Antibody Fv variants against a Methanomicrobiales RNA-binding protein

The target is an RNA-binding protein from Methanomicrobiales, or possibly one domain of it: MKLLGTVVKTCGSRLLIVRCDAARLPRLYGDVFSRRLRPIGKVVDIFGNVASPYAAVFCRGDHSQSAGEKLYTKGDGKWQKSRN

The starting Fv, with its heavy chain (HC) and light chain (LC) each numbered sequentially: VH: EVQLVESGGGLVQPGGSLRLSCAASGFTFSSYLMNWVRQAPGKGLEWVGEIEYKPYSYTTHYAESVKGRFTISRDDSKNSLYLQMNSLKTEDTAVYYCARTEINEEGGEYKKLGLDPWGQGTTVTVSS VL: DIVMTQTPLSLSVTPGQPASISCKSSQSLWMSPDYTALNWVLQKPGQSPQRLIYEASKRASGVPDRFSGSGSGTDFTLKISRVEAEDVGVYYCMQLYGNYTFGQGTKLEIK

Predicted complex (target, then binder):
């Protein structure tokens, strides 16, 4: 899993603001994963400047307590379709 | 040497409670996720649950078979992991292992490498 | 939860012969080109489980090179090129995605 960044702010229960690495920006609308390797939501916006990029992550459930947590994305390769 | 040693197993009646302990040594216990895994007599391995470390507020996760009855906790000052088992059933009869989750976070990558090491196990028997 | 299905459940092998164990997951364990969330675990008779293979194909420290793992999606294989007497025990595949689950185990015996 590739590090997306660290949650710096929660907006309501389902929107997370994540400080990203300028060298490894996420894909817009990419799936976002927790340390449990479970999907928690999607990137819905990428903003900030070149030196200080951020991602907004819209979550499937309540993540209002997520400040300080690291979030992840899958690598650059496409998912291979599995038989499940 | 990295070691995990379980204790607190024994005989208990259905509906009873029991608390297991796991003593850790040879590594920085507070920096690792920890697990309980059980094995019923003559059966395979079944994951019971995992506890996060302090930066993740010690959040816990459980298998459905034990959710609401079992509670995992830790005391980082004592290098100890605990399993509180309530409302015990005969199907909870097993050897209980503690195990450390190994991770790699190098270079902006995150990987779970599995459970290593495992303790020697402690036996819980739930019987009338 | 992800269901892990092993075949065969029991295997009897003449020493020096190869062995192969299959594991199938109910959903893909592929995370990236460099990471698949699958382990193989060995429990020798009377012992605690020990990690054998991680990331589907990497041998844990001290594991002989006659053990190899493969697979990257839902279909995984553990191979032993030449079975030795010390290889007896029960082999489990294990997935690390969310709540961990194990296969049923494959008991390896010497014929």
């Amino acid at each position: 899993m590739k590090l997306l960044g660290t949650v710096v702010k929660t907006c309501g229960s389902r929107l997370l603001i994540v400080r990203c690495d300028a060298a490894r920006l996420p894909r817009l609308y990419g799936d976002v994963f927790s340390r449990r390797l479970r999907p928690i939501g999607k990137v819905v916006d990428i903003f900030g400047n070149v030196a200080s990029p951020y991602a907004a992550v819209f979550c499937r459930g309540d993540h209002s307590q997520s400040a300080g947590e690291k979030l992840y994305t899958k690598g650059d390769g496409k998912w291979q379709k599995s038989r499940n | 040497e990295v070691q995990l040693v379980e204790s607190g197993g024994g005989l208990v009646q259905p509906g009873g409670s029991l608390r297991l302990s796991c003593a850790a040594s040879g590594f920085t216990f507070s920096s690792y996720l920890m697990n309980w895994v059980r094995q019923a007599p003559g059966k395979g391995l079944e994951w019971v649950g995992e506890i996060e470390y302090k930066p993740y507020s010690y959040t816990t996760h459980y298998a459905e078979s034990v959710k609401g009855r079992f509670t995992i906790s830790r005391d980082d000052s004592k290098n100890s992991l605990y399993l509180q088992m309530n409302s015990l059933k005969t199907e909870d009869t097993a050897v209980y292992y503690c195990a450390r989750t190994e991770i790699n976070e190098e270079g902006g990558e995150y990987k779970k490498l599995g459970l290593d090491p495992w303790g020697q196990g402690t036996t819980v028997t739930v019987s009338s | 939860d992800i269901v892990m299905t092993q075949t065969p459940l029991s295997l009897s092998v003449t020493p020096g012969q190869p062995a192969s164990i299959s594991c199938k997951s109910s959903q893909s364990l592929w995370m990236s080109p460099d990471y698949t969330a699958l382990n193989w675990v060995l429990q020798k008779p009377g012992q605690s489980p020990q990690r054998l293979i991680y990331e589907a194909s990497k041998r844990a420290s001290g594991v002989p090179d006659r053990f190899s793992g493969s697979g990257s999606g839902t279909d995984f294989t553990l191979k032993i090129s030449r079975v030795e007497a010390e290889d007896v025990g029960v082999y489990y595949c294990m997935q690390l995605y969310g709540n961990y689950t194990f296969g049923q185990g494959t008991k390896l015996e010497i014929k």

All structures and binding outcomes here are computed predictions rather than measurements.

True or false: the HC E109→G candidate is predicted to outperform its parent, the starting Fv, in binding the target. False, it underperforms. HC E109, in CDR-H3, only grazes target M1, so its contacts do not explain why the candidate has no reliable bound structure. Glycine may make the loop too flexible.

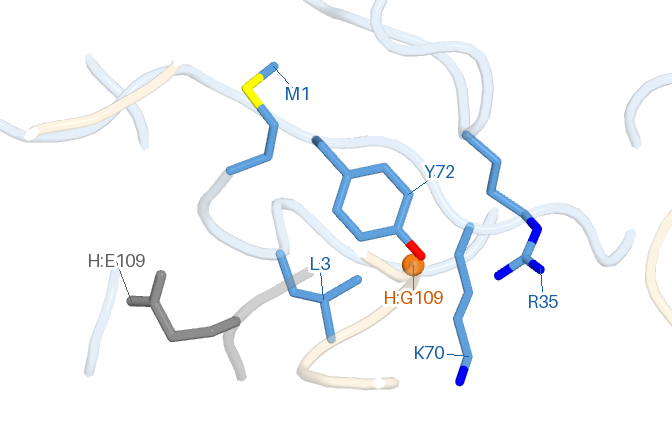
HC E109→G is overlaid on the parent's pose near target M1, L3 and R35, with the old side chain gray, the new residue orange and the target blue. Dashes in these pictures mark polar contacts in a single prediction; the text follows the consensus of the predictions, so the two can differ.

Tighter or looser predicted binding after HC Y110→V/LC Q27→N? Looser. HC Y110, in CDR-H3, hydrogen-bonds to the backbones of target M1 and R35 and lies against R35, L37 and Y72, while LC Q27 in CDR-L1 has no lasting contact. The candidate cannot be placed with confidence. Loss of the ring is the likelier cause, though neither mutation is isolated.

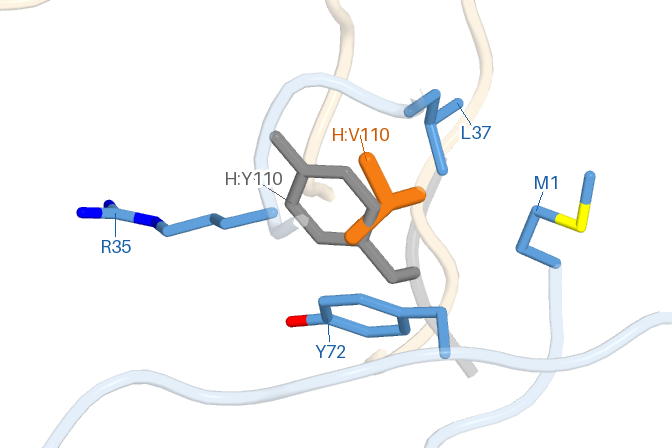
HC Y110→V is shown with target M1, R35, L37 and Y72.

Does LC S28→V/LC G98→A compromise modelled binding? Yes, it does. LC S28 in CDR-L1 has no regular partner, but LC G98 in CDR-L3 forms a backbone-to-backbone hydrogen bond with target R36. With both mutated, the binding mode becomes uncertain. That bond may depend on a close approach or a backbone shape that glycine allows.

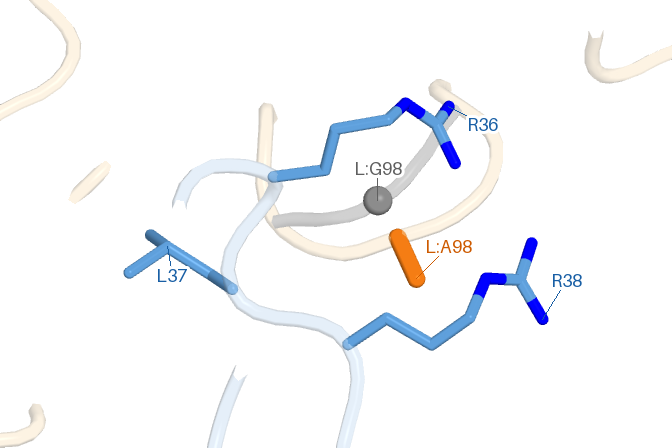
LC G98→A appears beside target R36, L37 and R38.

Does LC N99→D make the Fv a weaker predicted binder? No, binding is about the same, and the parent stays. In CDR-L3, a hydrogen bond to target R36 gives way to salt bridges with R36 and R38, and HC E50 and HC K112 also engage R36. The cost of stripping water from these charges may offset the new pairings.

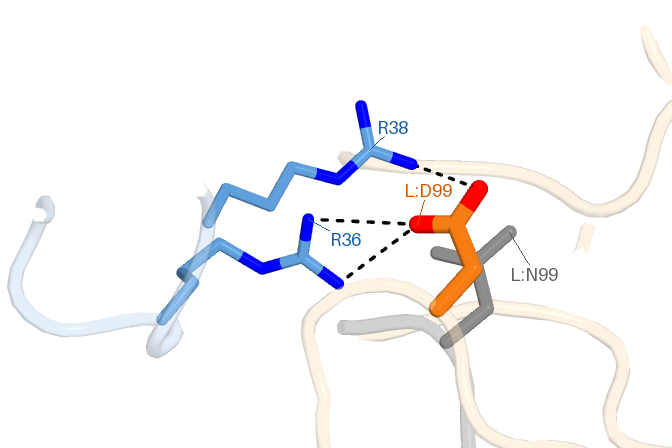
LC N99→D is shown with target R36 and R38.

Is computed binding worse or better with HC Y110→I? Worse. The tyrosine's contacts with target M1, R35, L37 and Y72 give way to a poorly defined complex. This single mutation shows that the position matters: a hydrophobic, beta-branched side chain apparently cannot replace the long, flat ring.

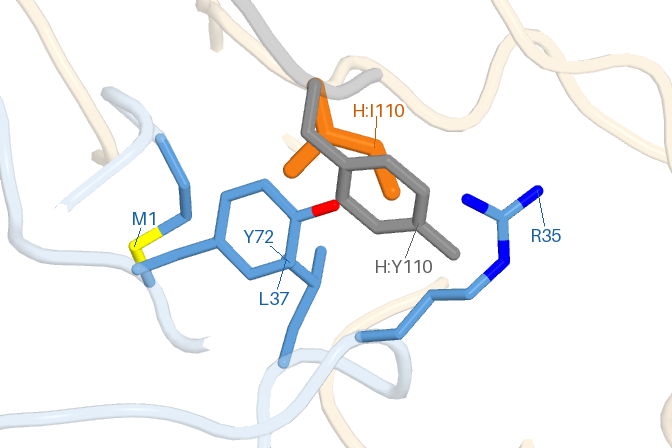
HC Y110→I is drawn among target M1, R35, L37 and Y72.

True or false: HC G107→Y/LC G98→T is expected to bind better than the parent. False, it binds worse. HC G107 in CDR-H3 only brushes target R24, whereas LC G98 holds the backbone of target R36. No dependable pose emerges once both carry side chains, and either could crowd or reshape its loop.

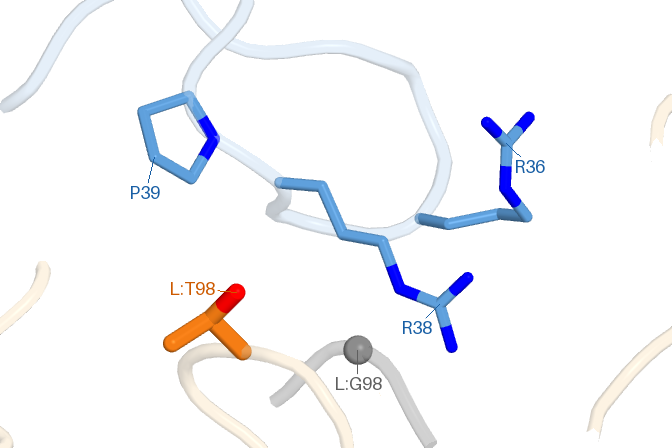
LC G98→T appears with target R36, R38 and P39.

Is modelled binding tighter or looser after LC N99→W? Looser. Asparagine hydrogen-bonds to target R36, while the tryptophan candidate has no trustworthy placement. Since aspartate is tolerated, this site near the target's arginines seems to suit a small polar residue better than a bulky ring.

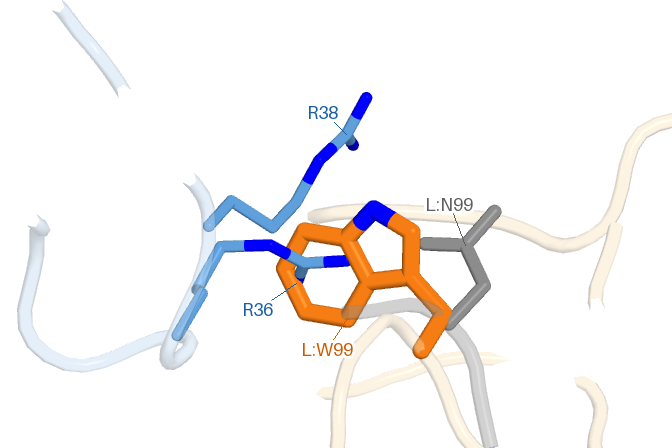
LC N99→W is overlaid on the parent's pose beside target R36 and R38.

Does HC Y110→L/LC W30→Q compromise predicted binding? Yes, it suffers. The candidate gives up the HC ring lying against target R35, L37 and Y72, along with the CDR-L1 ring resting on target K78 and W79. Its docking is uncertain, and the loss cannot be assigned to either mutation.

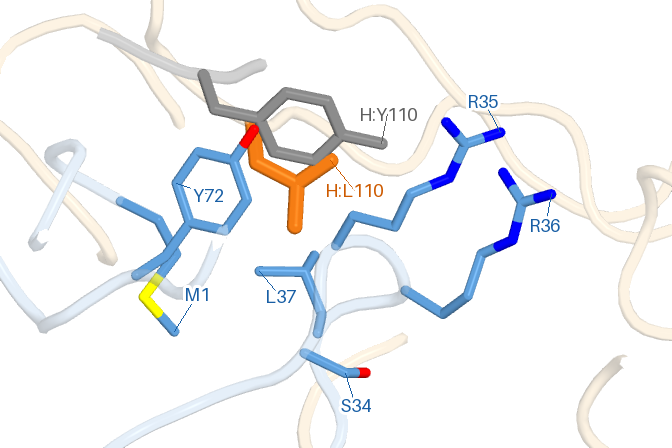
HC Y110→L is shown near target M1, R35, L37 and Y72.

Does LC G98→E make the Fv a weaker binder in the prediction? Yes, weaker. An acid might seem to suit target R36 and R38, yet the pose with the backbone bond to R36 is no longer reliably found. Alanine, threonine and glutamate here all occur in poorer candidates, which suggests a need for glycine itself.

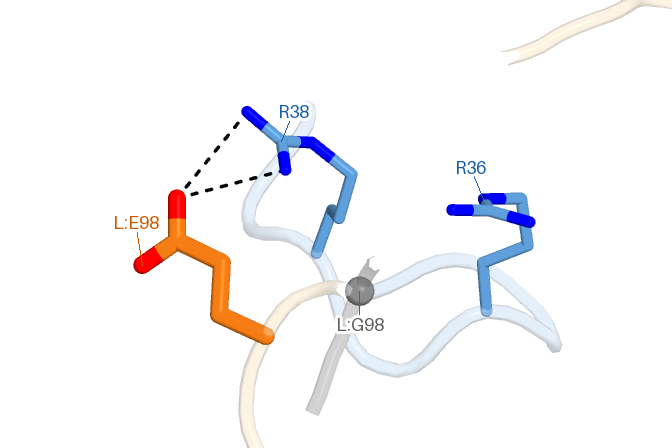
LC G98→E is drawn beside target R36 and R38.

Is predicted binding worse or better with HC Y110→F/HC K112→S? Neither, so the parent is kept. Phenylalanine loses the hydrogen bond to the backbone of target R35, but keeps the backbone bond to M1 and packs against M1, R35, L37 and Y72. Nearby in CDR-H3, serine gives up the lysine's contact with target L37. Meanwhile HC E50 gains a salt bridge to target R36, and LC N99 switches from target R36 to R38. The ring seems to matter more than its hydroxyl, though these shifts may compensate.

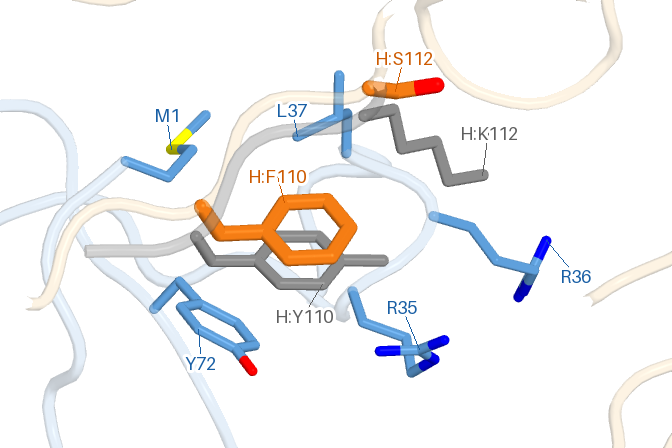
HC Y110→F/HC K112→S is shown with target M1, R35, R36, L37 and Y72.

True or false: LC S32→D is predicted to outperform the parent in binding. True, by a wide margin, and this candidate becomes the parent. The CDR-L1 serine hardly reaches target M1, whereas aspartate sits against the target loop at K74 and G75 and hydrogen-bonds to the G75 backbone. HC Y56 also gains contact with target K70. A carboxylate is a good acceptor for backbone amides, and the neighboring lysine probably favors its charge.

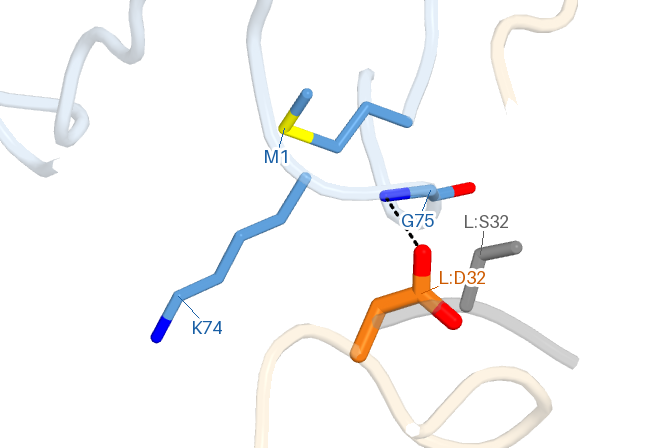
LC S32→D appears with target M1, K74 and G75.

Tighter or looser computed binding after HC Y56→K/LC N99→W? Much looser. HC Y56 in CDR-H2 hydrogen-bonds to target R35 and rests against R35 and K70, while LC N99 bonds to target R36. The candidate has no convincing pose. Lysine may be repelled by that basic patch, but the tryptophan is harmful alone in the earlier parent, so the lysine's share is unknown.

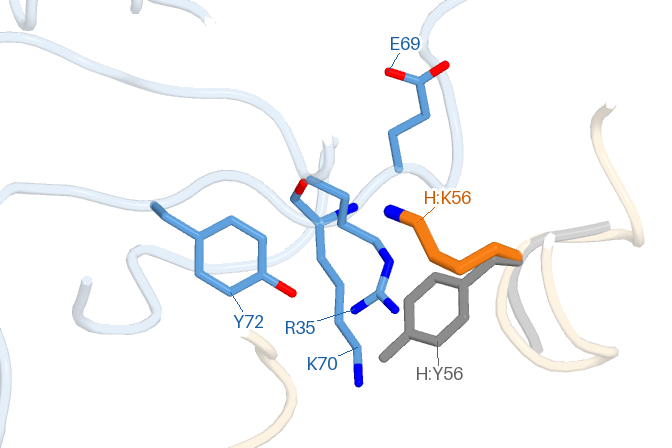
HC Y56→K is overlaid on the parent's pose near target R35, E69, K70 and Y72.

Does LC Y35→L compromise modelled binding? Yes, severely. This CDR-L1 tyrosine leans on target L37, and with leucine the complex is no longer well defined. Hydrophobicity alone seems insufficient; the ring's reach may be needed to cover L37 or to support its own loop.

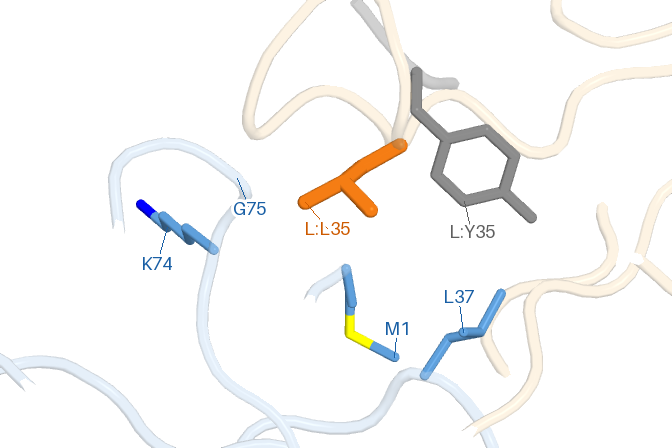
LC Y35→L is overlaid on the parent's pose with target M1, L37, K74 and G75.

Does LC M31→Y make the Fv a weaker predicted binder? Yes, far weaker. In the parent, this CDR-L1 methionine only skims target K74, too little to explain why the candidate cannot be placed reliably. A rigid ring may not fit where a slender, flexible side chain does.

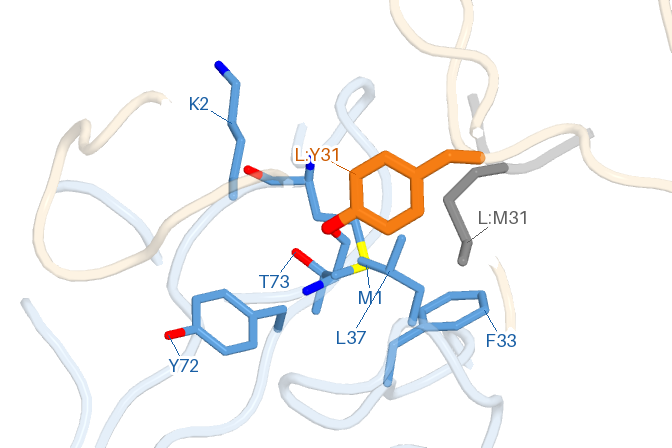
LC M31→Y is overlaid on the parent's pose near target M1, F33, L37 and Y72.

Is expected binding worse or better with HC L33→V? Better, and the mutation joins LC S32→D in the parent. The CDR-H1 leucine has no persistent target contact, and valine only just reaches target R35, so contacts explain little. The smaller side chain may let neighboring residues settle around that arginine.

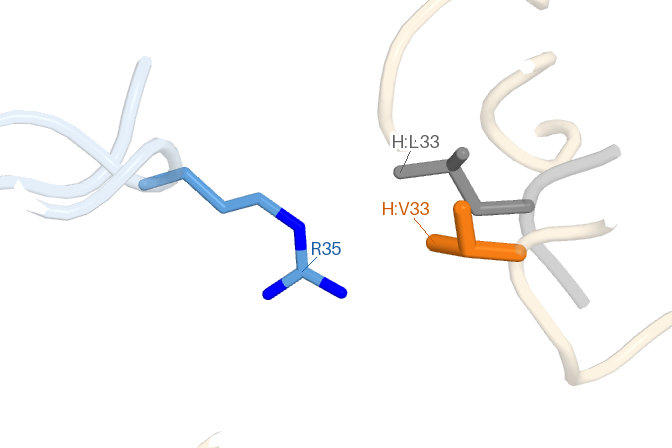
HC L33→V is shown with target R35.

True or false: LC D32→I would beat the parent in predicted binding. False, it falls short. In this parent, aspartate hydrogen-bonds to the backbones of target M1 and G75 and touches M1 and K74. Isoleucine keeps only the K74 contact, and LC P33 parts from target G77, although HC E109 gains contact with target K2. The likely cost is the hydrogen bonding that a nonpolar side chain cannot supply.

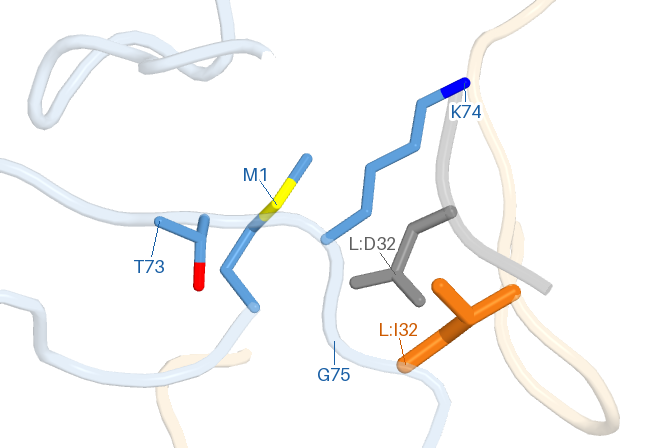
LC D32→I appears among target M1, T73, K74 and G75.

Tighter or looser modelled binding after HC G107→D/LC Y97→I? Tighter, and both mutations pass into the parent. HC position 107 loses its faint touch on target R24, while isoleucine in CDR-L3 meets target L37 as the tyrosine does. Elsewhere, HC Y56 gains a hydrogen bond to target K70, and LC M31 settles against target M1 and L37. The benefit may be an indirect improvement in fit, and neither mutation can be credited alone.

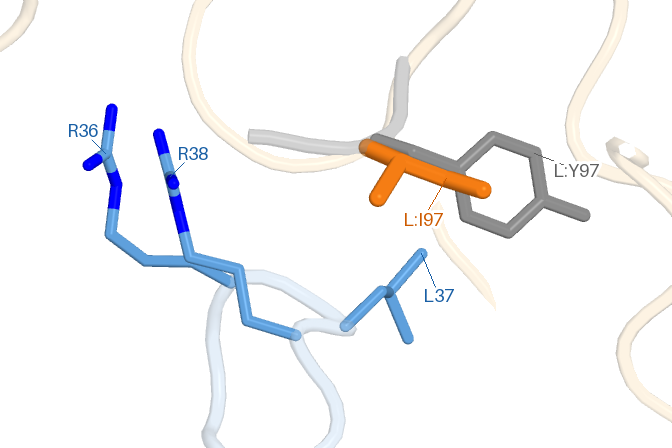
LC Y97→I is drawn with target R36, L37 and R38.

Does HC Y110→L/LC D32→S compromise predicted binding? Yes, it weakens it. Leucine keeps the backbone bond to target M1 and contact with R35 and Y72, but loses the packing against M1 and L37 and the bond to the R35 backbone. Serine merely brushes target M1 and G75, without the aspartate's hydrogen bonds. LC M31 also loses target F33, and LC Y35 loses target M1. Both mutations plausibly contribute.

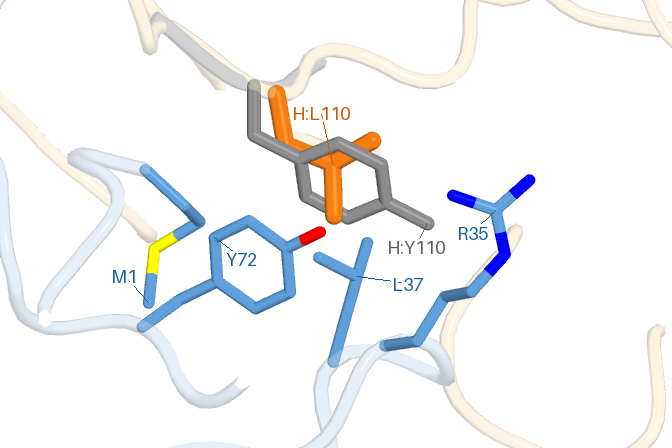
HC Y110→L is shown among target M1, R35, L37 and Y72.

The best design overall carries HC L33→V/HC G107→D/LC S32→D/LC Y97→I and is predicted to bind far better than the starting Fv: VH: EVQLVESGGGLVQPGGSLRLSCAASGFTFSSYVMNWVRQAPGKGLEWVGEIEYKPYSYTTHYAESVKGRFTISRDDSKNSLYLQMNSLKTEDTAVYYCARTEINEEDGEYKKLGLDPWGQGTTVTVSS VL: DIVMTQTPLSLSVTPGQPASISCKSSQSLWMDPDYTALNWVLQKPGQSPQRLIYEASKRASGVPDRFSGSGSGTDFTLKISRVEAEDVGVYYCMQLIGNYTFGQGTKLEIK

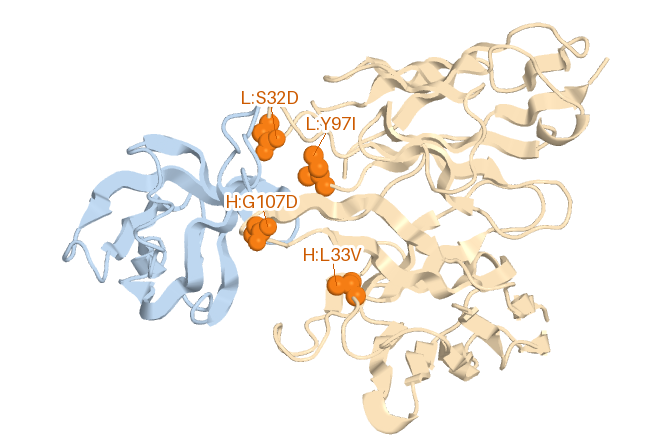
The whole final complex has the target in pale blue, the binder in pale orange and the side chains that differ from the start as orange spheres.

The predictions favor a binder that meets this target's basic residues and exposed backbone with well-placed acidic and polar groups. The clearest preference is for aspartate at LC 32, beside target K74 and bonded to the M1 and G75 backbones. In the final model, HC E52 and HC E105 pair with target R35, and HC Y56 spans target R35 and K70. Target R36 is held by HC E50, HC H61, the backbone of a glycine at LC 98 and a small polar residue at LC 99, where asparagine and aspartate fare alike.

Around target M1 and L37, the predictions favor an aromatic ring at HC 110, tyrosine at LC 35 and methionine at LC 31, with the CDR-H3 backbone bonded to target M1 and L3. They also prefer valine to leucine at HC 33, and favor HC D107 and LC I97 as a pair. They argue against aliphatic replacements at HC 110 or LC 35, bulky rings at LC 31 or LC 99, serine or isoleucine at LC 32, glycine at HC 109, and adding a side chain at LC 98, even an acidic one.